Editing a nanobody against a DUF6894 family protein

The site on this DUF6894 family protein from Methylobacterium planeticum mixes greasy and charged chemistry in a small space. Its strands present phenylalanine, leucine and isoleucine beside an arginine, while a helix and nearby loops add aspartates, a histidine and another arginine. A binder has to cover the nonpolar surface without leaving the polar groups short of partners. All structures and binding effects described here come from computation, and none has been measured.

Target sequence: MPRYYFDLYAGGRTIRDDCGTELPDLKQAGERAIGALADHAQASSPNAPFAGSVTVRDADGGKLMTADMLLRSERRQA

Starting nanobody (VHH) sequence: QVQLQESGGGLVQAGGSLRLSCAASGTTFIHLARGWYRQAPGKEREFVATITSDGGTNYADSVKGRFTISRDNAKNTVYLQMNSLKPEDTAVYYCAVGLLFNSLSERNVAYWGQGTQVTVSS

Predicted complex (target, then binder):
Amino acid sequence: MPRYYFDLYAGGRTIRDDCGTELPDLKQAGERAIGALADHAQASSPNAPFAGSVTVRDADGGKLMTADMLLRSERRQA
Amino acid sequence: QVQLQESGGGLVQAGGSLRLSCAASGTTFIHLARGWYRQAPGKEREFVATITSDGGTNYADSVKGRFTISRDNAKNTVYLQMNSLKPEDTAVYYCAVGLLFNSLSERNVAYWGQGTQVTVSS
């Protein structure tokens, strides 16, 4: 199985994944990246915007995809 | 707001067992790695165990075969079963949630618990 590496950018933090994970394909790697972003977005305050991204790299360091998540909520006066 | 609450620590004689729990509140972390670190007095915090979002586990060499990490996503809780405890296991144990699903290093911890004391007497 190919090995994928996940670099996170969220909340002013930057994390480079030096370990990687073997996954069957890029589709599953993307689903994992999106799931992680969703957990972080849900942990955010509902009154604050969330912005984050995960870049998926291959074993040679090539960037295969980036998942971006932007969340803004707005309460509306009745 | 996210909170992690450890429980199950205490005083135990060498050879005994303890089960630590780490309940999360404020959100669920089903897509992120969870794990345990420990810190003995005067020492740096050290890795104990991690469990990935899909259930893969990894352990420090010093605890392999004695400790078992598990997770219950429905309860948003991670457990550490500690068997055959030794005085060298005496430390404050911290639970951790990773920034990603697949690894837990000290620099990629998103959230730390408050810690629970484990004391193993000889």
């Amino acid at each position: 199985m190919p090995r994928y590496y996940f670099d996170l950018y969220a909340g002013g933090r930057t994390i480079r994944d030096d370990c990687g994970t073997e996954l069957p394909d890029l589709k599953q790697a993307g689903e994992r990246a999106i799931g992680a972003l969703a957990d972080h977005a849900q942990a955010s305050s509902p009154n604050a915007p969330f912005a984050g991204s995960v870049t998926v790299r291959d074993a040679d360091g090539g960037k295969l995809m980036t998942a971006d998540m932007l969340l803004r909520s707005e309460r509306r006066q009745a | 707001q996210v909170q992690l609450q450890e429980s199950g620590g205490g005083l135990v004689q060498a050879g005994g067992s303890l089960r630590l729990s780490c309940a999360a509140s404020g959100t669920t972390f089903i897509h992120l790695a969870r794990g345990w670190y420990r810190q003995a007095p005067g020492k740096e915090r050290e890795f104990v165990a991690t469990i990935t979002s899909d259930g893969g586990t990894n352990y420090a060499d010093s605890v392999k075969g004695r400790f078992t990490i598990s997770r219950d996503n429905a309860k948003n809780t991670v457990y550490l079963q500690m068997n055959s405890l030794k005085p060298e296991d005496t430390a404050v144990y911290y639970c951790a949630v990773g920034l990603l699903f697949n690894s837990l290093s000290e620099r990629n911890v998103a959230y730390w618990g408050q810690g629970t004391q484990v004391t193993v007497s000889s």

Residues are numbered sequentially along each chain, without an antibody numbering scheme. At the start, the binder's CDR1 lies along the target helix, where His31 hydrogen-bonds to target Gly35 and Asp39. Asp54 of CDR2 forms a salt bridge with target Arg32, and CDR3 covers the strands and loops. Each round edits the incumbent, the best design so far, and is judged against it.

Round 1 makes I30N in CDR1, and predicted binding is essentially unchanged. Binder Ile30 hydrogen-bonds to target Asp39 through its backbone, and Asn30 does the same. A main-chain bond can survive a switch from a greasy side chain to a polar one, which probably explains the indifference. The incumbent stays.

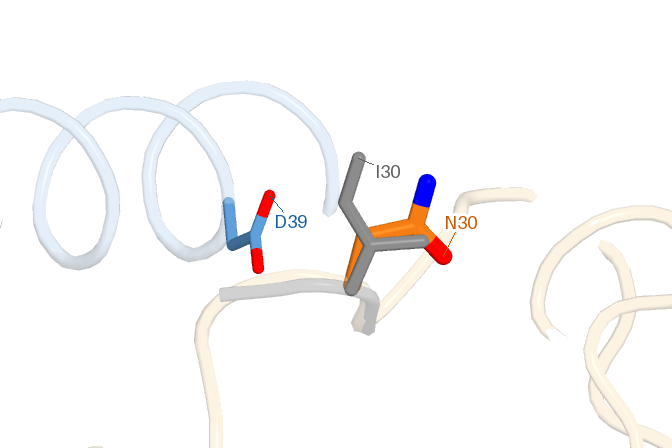
I30N beside target Asp39, with the old side chain in gray, the new one in orange and target residues in blue. Throughout, dashed lines are the polar contacts of just the one model drawn; a bond that most other predictions lack is treated as absent in the text.

Round 2 tries S53M in CDR2, giving a predicted binder about as good as the incumbent. Ser53 only grazes target Arg32, whereas the longer methionine packs against it. The added contact brings no evident benefit, and the serine is retained.

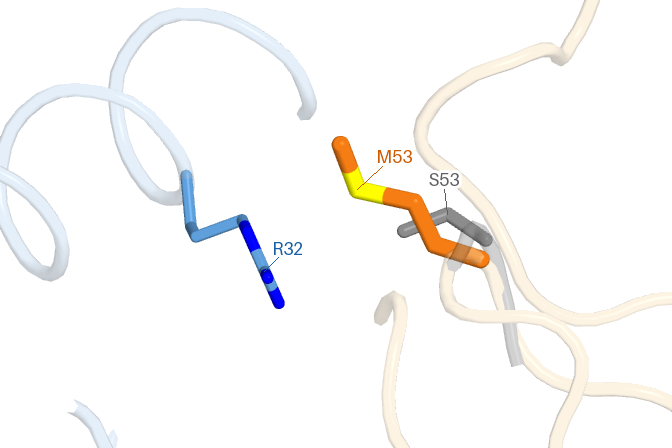
S53M and target Arg32.

In round 3, T27V in CDR1 produces neither a predicted gain nor a loss. Valine has nearly the shape of threonine and rests on the same target residues, Gln42 and Ala43, while binder Phe29 also settles against Ala43. The threonine hydroxyl seems to matter little here. The edit is not kept.

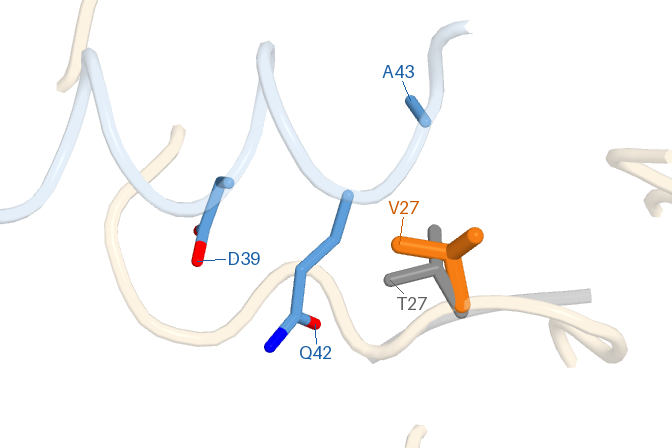
T27V with target Asp39, Gln42 and Ala43.

Round 4 tests I30V, and the modelled interface holds steady. The slightly smaller valine preserves the backbone hydrogen bond to target Asp39, again suggesting that this contact asks little of the side chain. Ile30 remains.

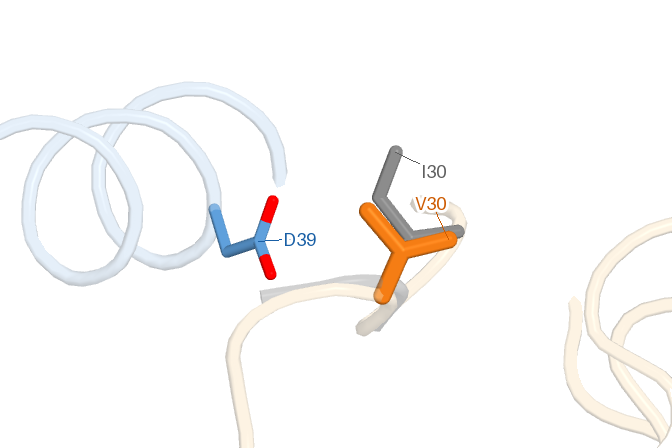
I30V next to target Asp39.

Round 5 introduces L100E in CDR3, and the predicted loss is large. Binder Leu100 packs against target Phe6 and Leu8, but with glutamate the complex has no reliable modelled arrangement, so no new contacts can be described. A likely cause is the cost of stripping water from a carboxylate to place it on a nonpolar patch, with the like-charged target Asp17 nearby. The leucine stays.

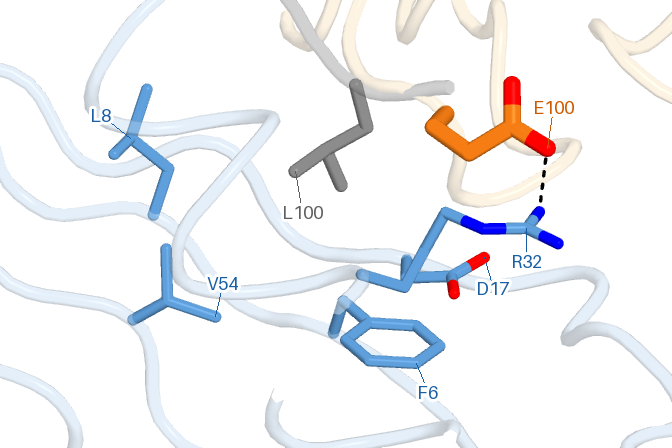
L100E among target Phe6, Leu8, Asp17, Arg32 and Val54.

Round 6 makes R107H in CDR3, with no appreciable change in predicted binding. Both arginine and histidine merely skim target Arg13 and Ile15. The position appears too peripheral for this change of length and charge to register, and the incumbent stands.

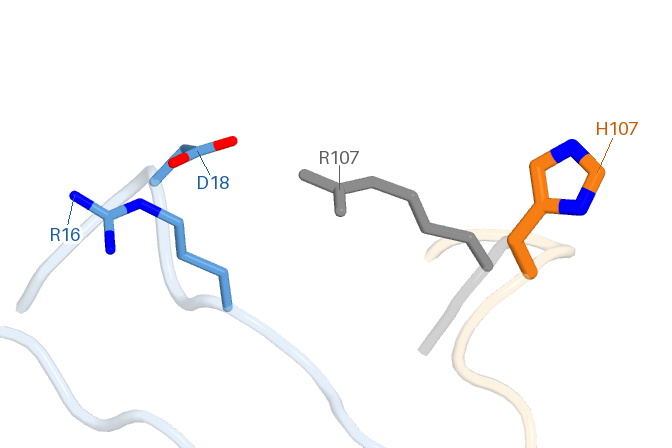
R107H with target Arg16 and Asp18.

Round 7 pairs F29W with I30V in CDR1, and the result is level with the incumbent as a predicted binder. Phe29 hardly reaches target Asp39, while the larger tryptophan lies against both Asp39 and Ala43. Val30 keeps the backbone bond, as it does alone. Covering more of the helix this way earns nothing evident, and neither edit is carried forward.

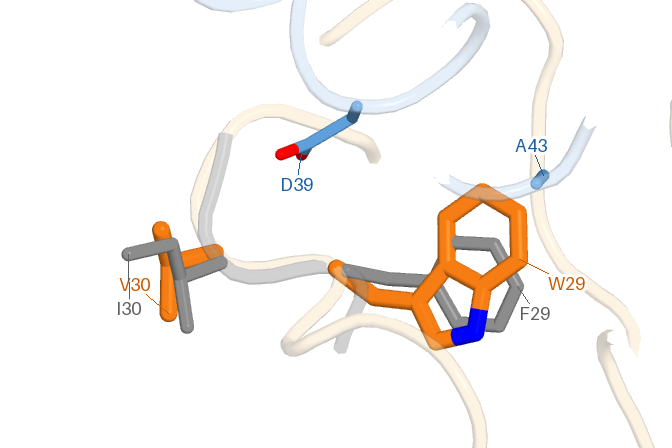
F29W and I30V with target Asp39 and Ala43.

Round 8 combines T28P in CDR1 with V109I in CDR3, leaving predicted binding about the same. Position 28 trades a faint contact with target Asp39 for a faint one with Gln42. Val109 has a backbone hydrogen bond to target Arg13, whereas Ile109 only brushes that residue. The bond may be dispensable, although the paired edits could mask each other. Both are set aside.

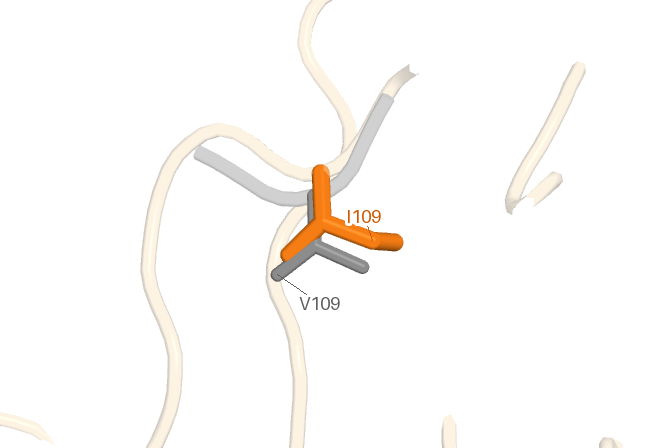
V109I, with no target residue near enough to be drawn.

In round 9, S103G in CDR3 leaves the modelled interface no better or worse. Binder Ser103 rests on target Cys19, and glycine, having no side chain, makes no lasting contact. The serine's packing probably contributes little, but with nothing gained the incumbent stays.

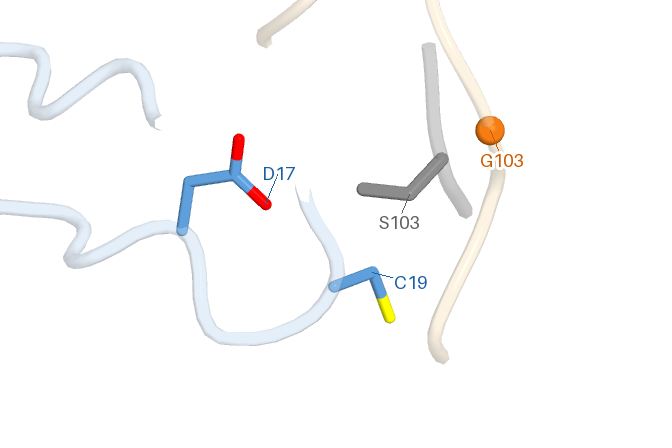
S103G near target Asp17 and Cys19.

Round 10 brings L32N in CDR1 together with R107L in CDR3, and the design is a poorer predicted binder. Binder Leu32 packs on target Ala36, Asp39 and His40, while Arg107 has only glancing contact with Arg13 and Ile15. The edited nanobody has no dependable placement on the target. Replacing a well-seated leucine with a polar amide is the likelier cause, especially as position 107 tolerates histidine, but neither edit is tested alone. Both are dropped.

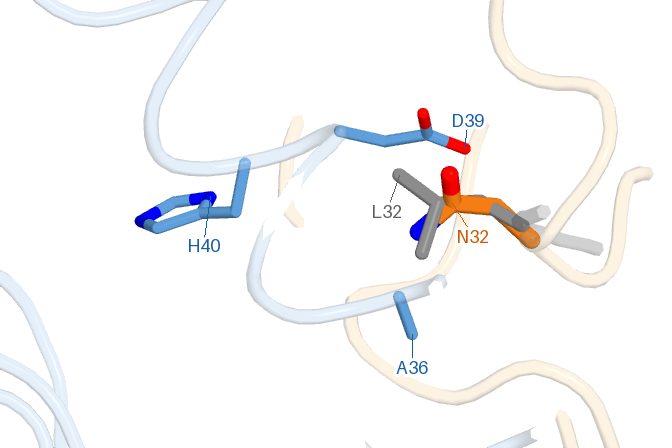
L32N with target Ala36, Asp39 and His40.

Round 11 tries I30T, and predicted binding stays where it is. Threonine, like asparagine and valine, maintains the main-chain hydrogen bond to target Asp39. These modestly sized, uncharged side chains look interchangeable here, and the edit is not adopted.

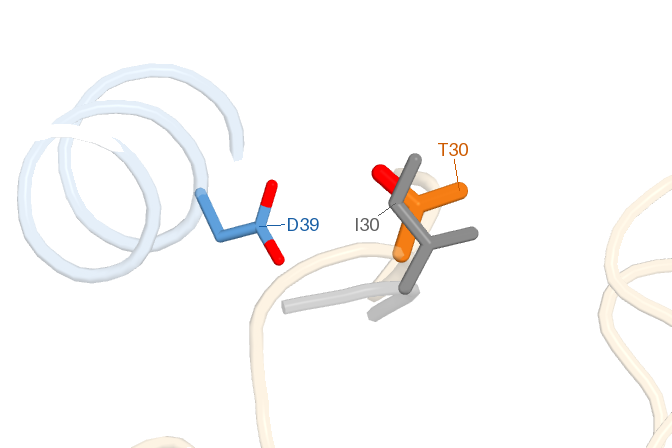
I30T alongside target Asp39.

Round 12 makes T28I and I30R in CDR1, and predicted binding is stronger. Ile28 grazes target Asp39 just as Thr28 does, and Arg30 keeps the same backbone bond to it, so the contacts do not explain the gain. A positive charge near the aspartate could help at a distance, but no salt bridge appears, and neither edit can be credited separately. The design carrying both becomes the incumbent.

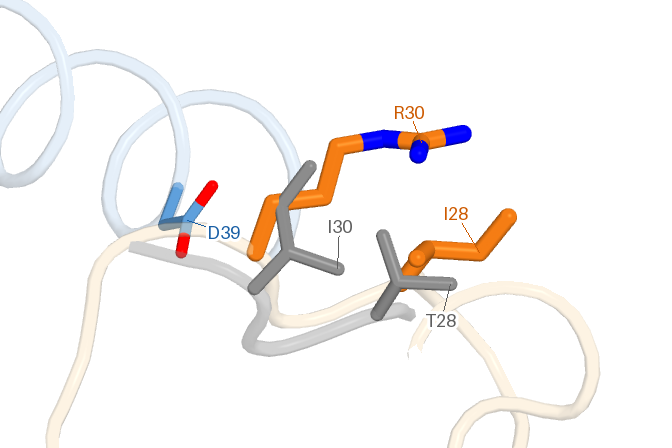
T28I and I30R with target Asp39.

With F101P in CDR3, round 13 yields a better predicted binder. Phe101 packs against target Phe6, Thr21 and Arg32, and proline keeps only Phe6. Its neighbours adjust: binder Asn102 exchanges its hydrogen bond to target Thr21 for one to the backbone of Gly20, and binder Leu99 loses its packing on target Arg13. In CDR1, Phe29 comes to rest on target Ala43. Proline restricts the backbone, so it may hold the loop in a shape that suits the site better than the bulky aromatic allows. The edit joins the incumbent.

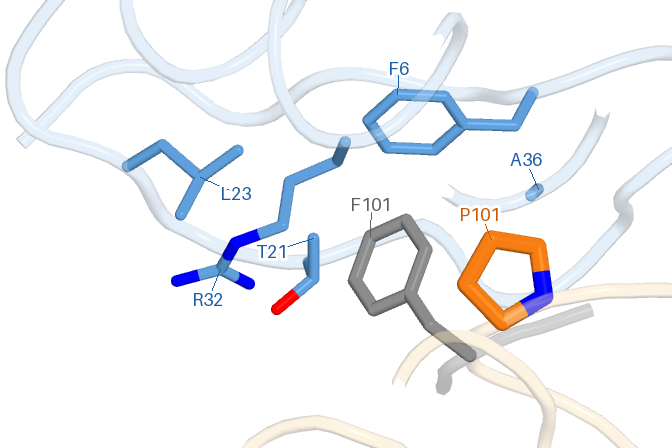
F101P among target Phe6, Thr21, Leu23, Arg32 and Ala36.

Round 14 joins L99I and Y111R in CDR3, and the modelled interface deteriorates sharply. Ile99 retains the leucine's packing on target Leu8 and Ile15 and its backbone bond to His40, and now packs on His40 too. Arg111 hydrogen-bonds to the backbone of target Ala43, which Tyr111 scarcely meets. Elsewhere, binder Ser53 and Pro101 engage target Arg32, and Asn102 regains its bond to target Thr21. These added contacts do not account for the loss. Isoleucine's branching next to the backbone might strain the loop, or the tyrosine might support the loop's base, but the edits cannot be separated. Both are discarded.

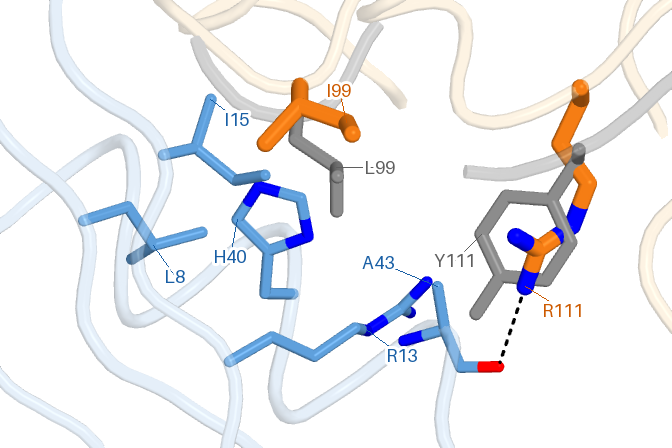
L99I and Y111R with target Leu8, Arg13, Ile15, His40 and Ala43.

Round 15 applies S103F and N108T in CDR3, and predicted binding is comparable to the incumbent's. Phe103 sits on target Cys19 as the serine does, and Thr108 takes over the asparagine's packing on target Ile15. Since glycine is also tolerated at 103, size seems unimportant there. Neither edit is retained.

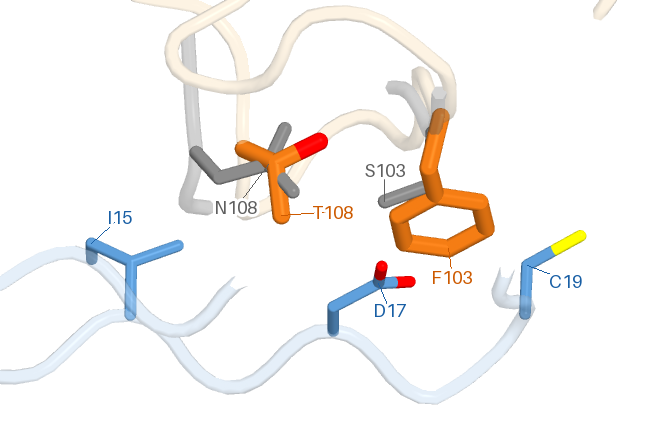
S103F and N108T with target Ile15, Asp17 and Cys19.

Round 16 makes L99E in CDR3, and the modelled interface improves. Like the leucine, Glu99 packs on target Leu8 and Ile15 and bonds to His40 through its backbone, but it adds a salt bridge to target Arg13. Its methylene groups can apparently cover the nonpolar surface while its carboxylate reaches a countercharge. That partner plausibly explains why the same substitution is a predicted gain here and a large predicted loss at position 100. The incumbent now includes Glu99.

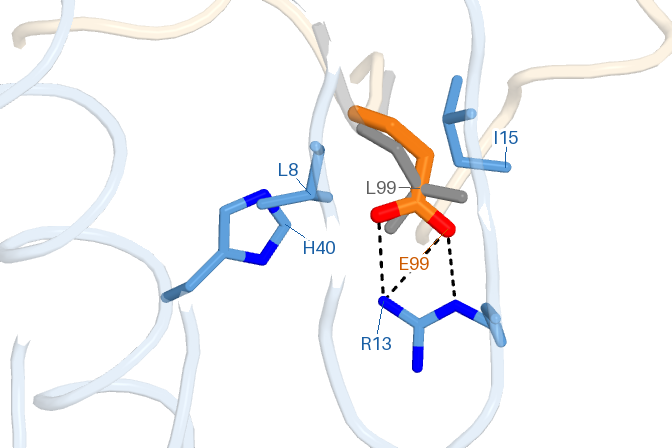
L99E with target Leu8, Arg13, Ile15 and His40.

Round 17 tests G98A in CDR3 and gives a predicted gain. Neither glycine nor alanine has a persistent contact with the target, so direct contacts offer no explanation. Alanine allows fewer backbone conformations and may steady the loop just ahead of binder Glu99. The edit is carried forward.

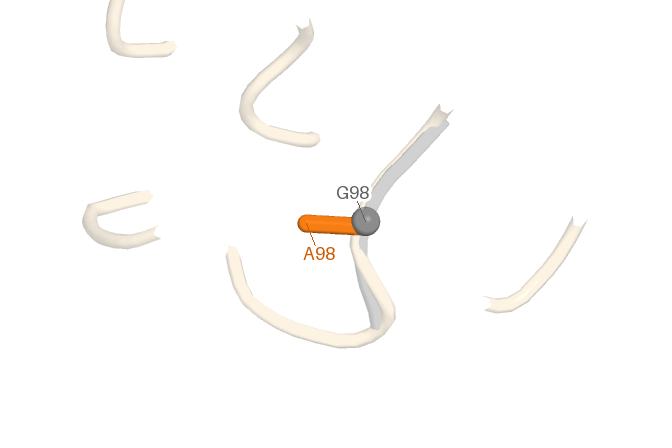
G98A, with no target residue within drawing range.

The best design overall carries T28I, I30R, G98A, L99E and F101P. It is a far better predicted binder than the starting nanobody, and its interface is modelled with confidence.

Final nanobody sequence: QVQLQESGGGLVQAGGSLRLSCAASGTIFRHLARGWYRQAPGKEREFVATITSDGGTNYADSVKGRFTISRDNAKNTVYLQMNSLKPEDTAVYYCAVAELPNSLSERNVAYWGQGTQVTVSS

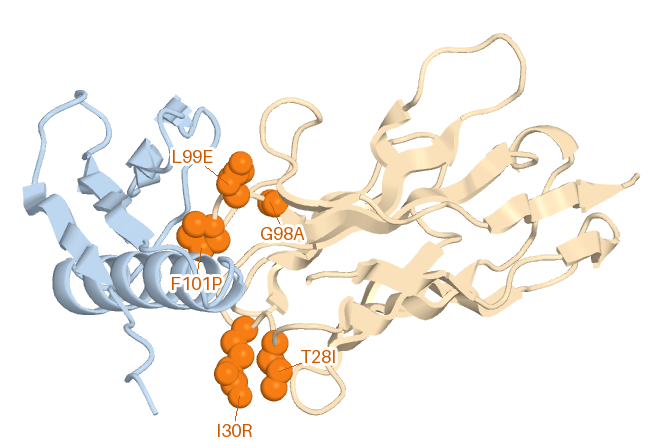
The whole final complex, with the target in pale blue, the binder in pale orange and side chains that differ from the start as orange spheres.

On the target helix, the predictions favor keeping the CDR1 arrangement. Binder His31 hydrogen-bonds to target Asp39 and the backbone of Gly35, and binder Leu32 supplies nonpolar packing on Ala36, Asp39 and His40. Position 30 bonds through its main chain and accepts varied side chains, with arginine favored in combination with Ile28. Binder Asp54 provides an acidic partner for target Arg32. His31 and Asp54 are never edited, so the case for them rests on their contacts alone.

On the strands and loops, the predictions favor an acid at binder position 99 that can lie across target Leu8 and Ile15 and reach Arg13. They favor leucine over glutamate at 100, where it ends up against target Ile15 and Asp17. Proline at 101 fits on target Phe6 and Ala36, and together with alanine at 98 it suggests a preference for a less flexible CDR3. Binder Asn102, also never varied, offers an amide that hydrogen-bonds to target Asp17 and the Gly20 backbone.

The predictions argue against an unpartnered charge on the Phe6 and Leu8 patch, against L99I combined with Y111R and, less certainly, against a polar replacement for binder Leu32. Extra bulk at binder positions 29, 53 and 103 brings no predicted benefit. Well-placed charge and a suitable loop shape appear to count for more at this site than simply touching more of the target.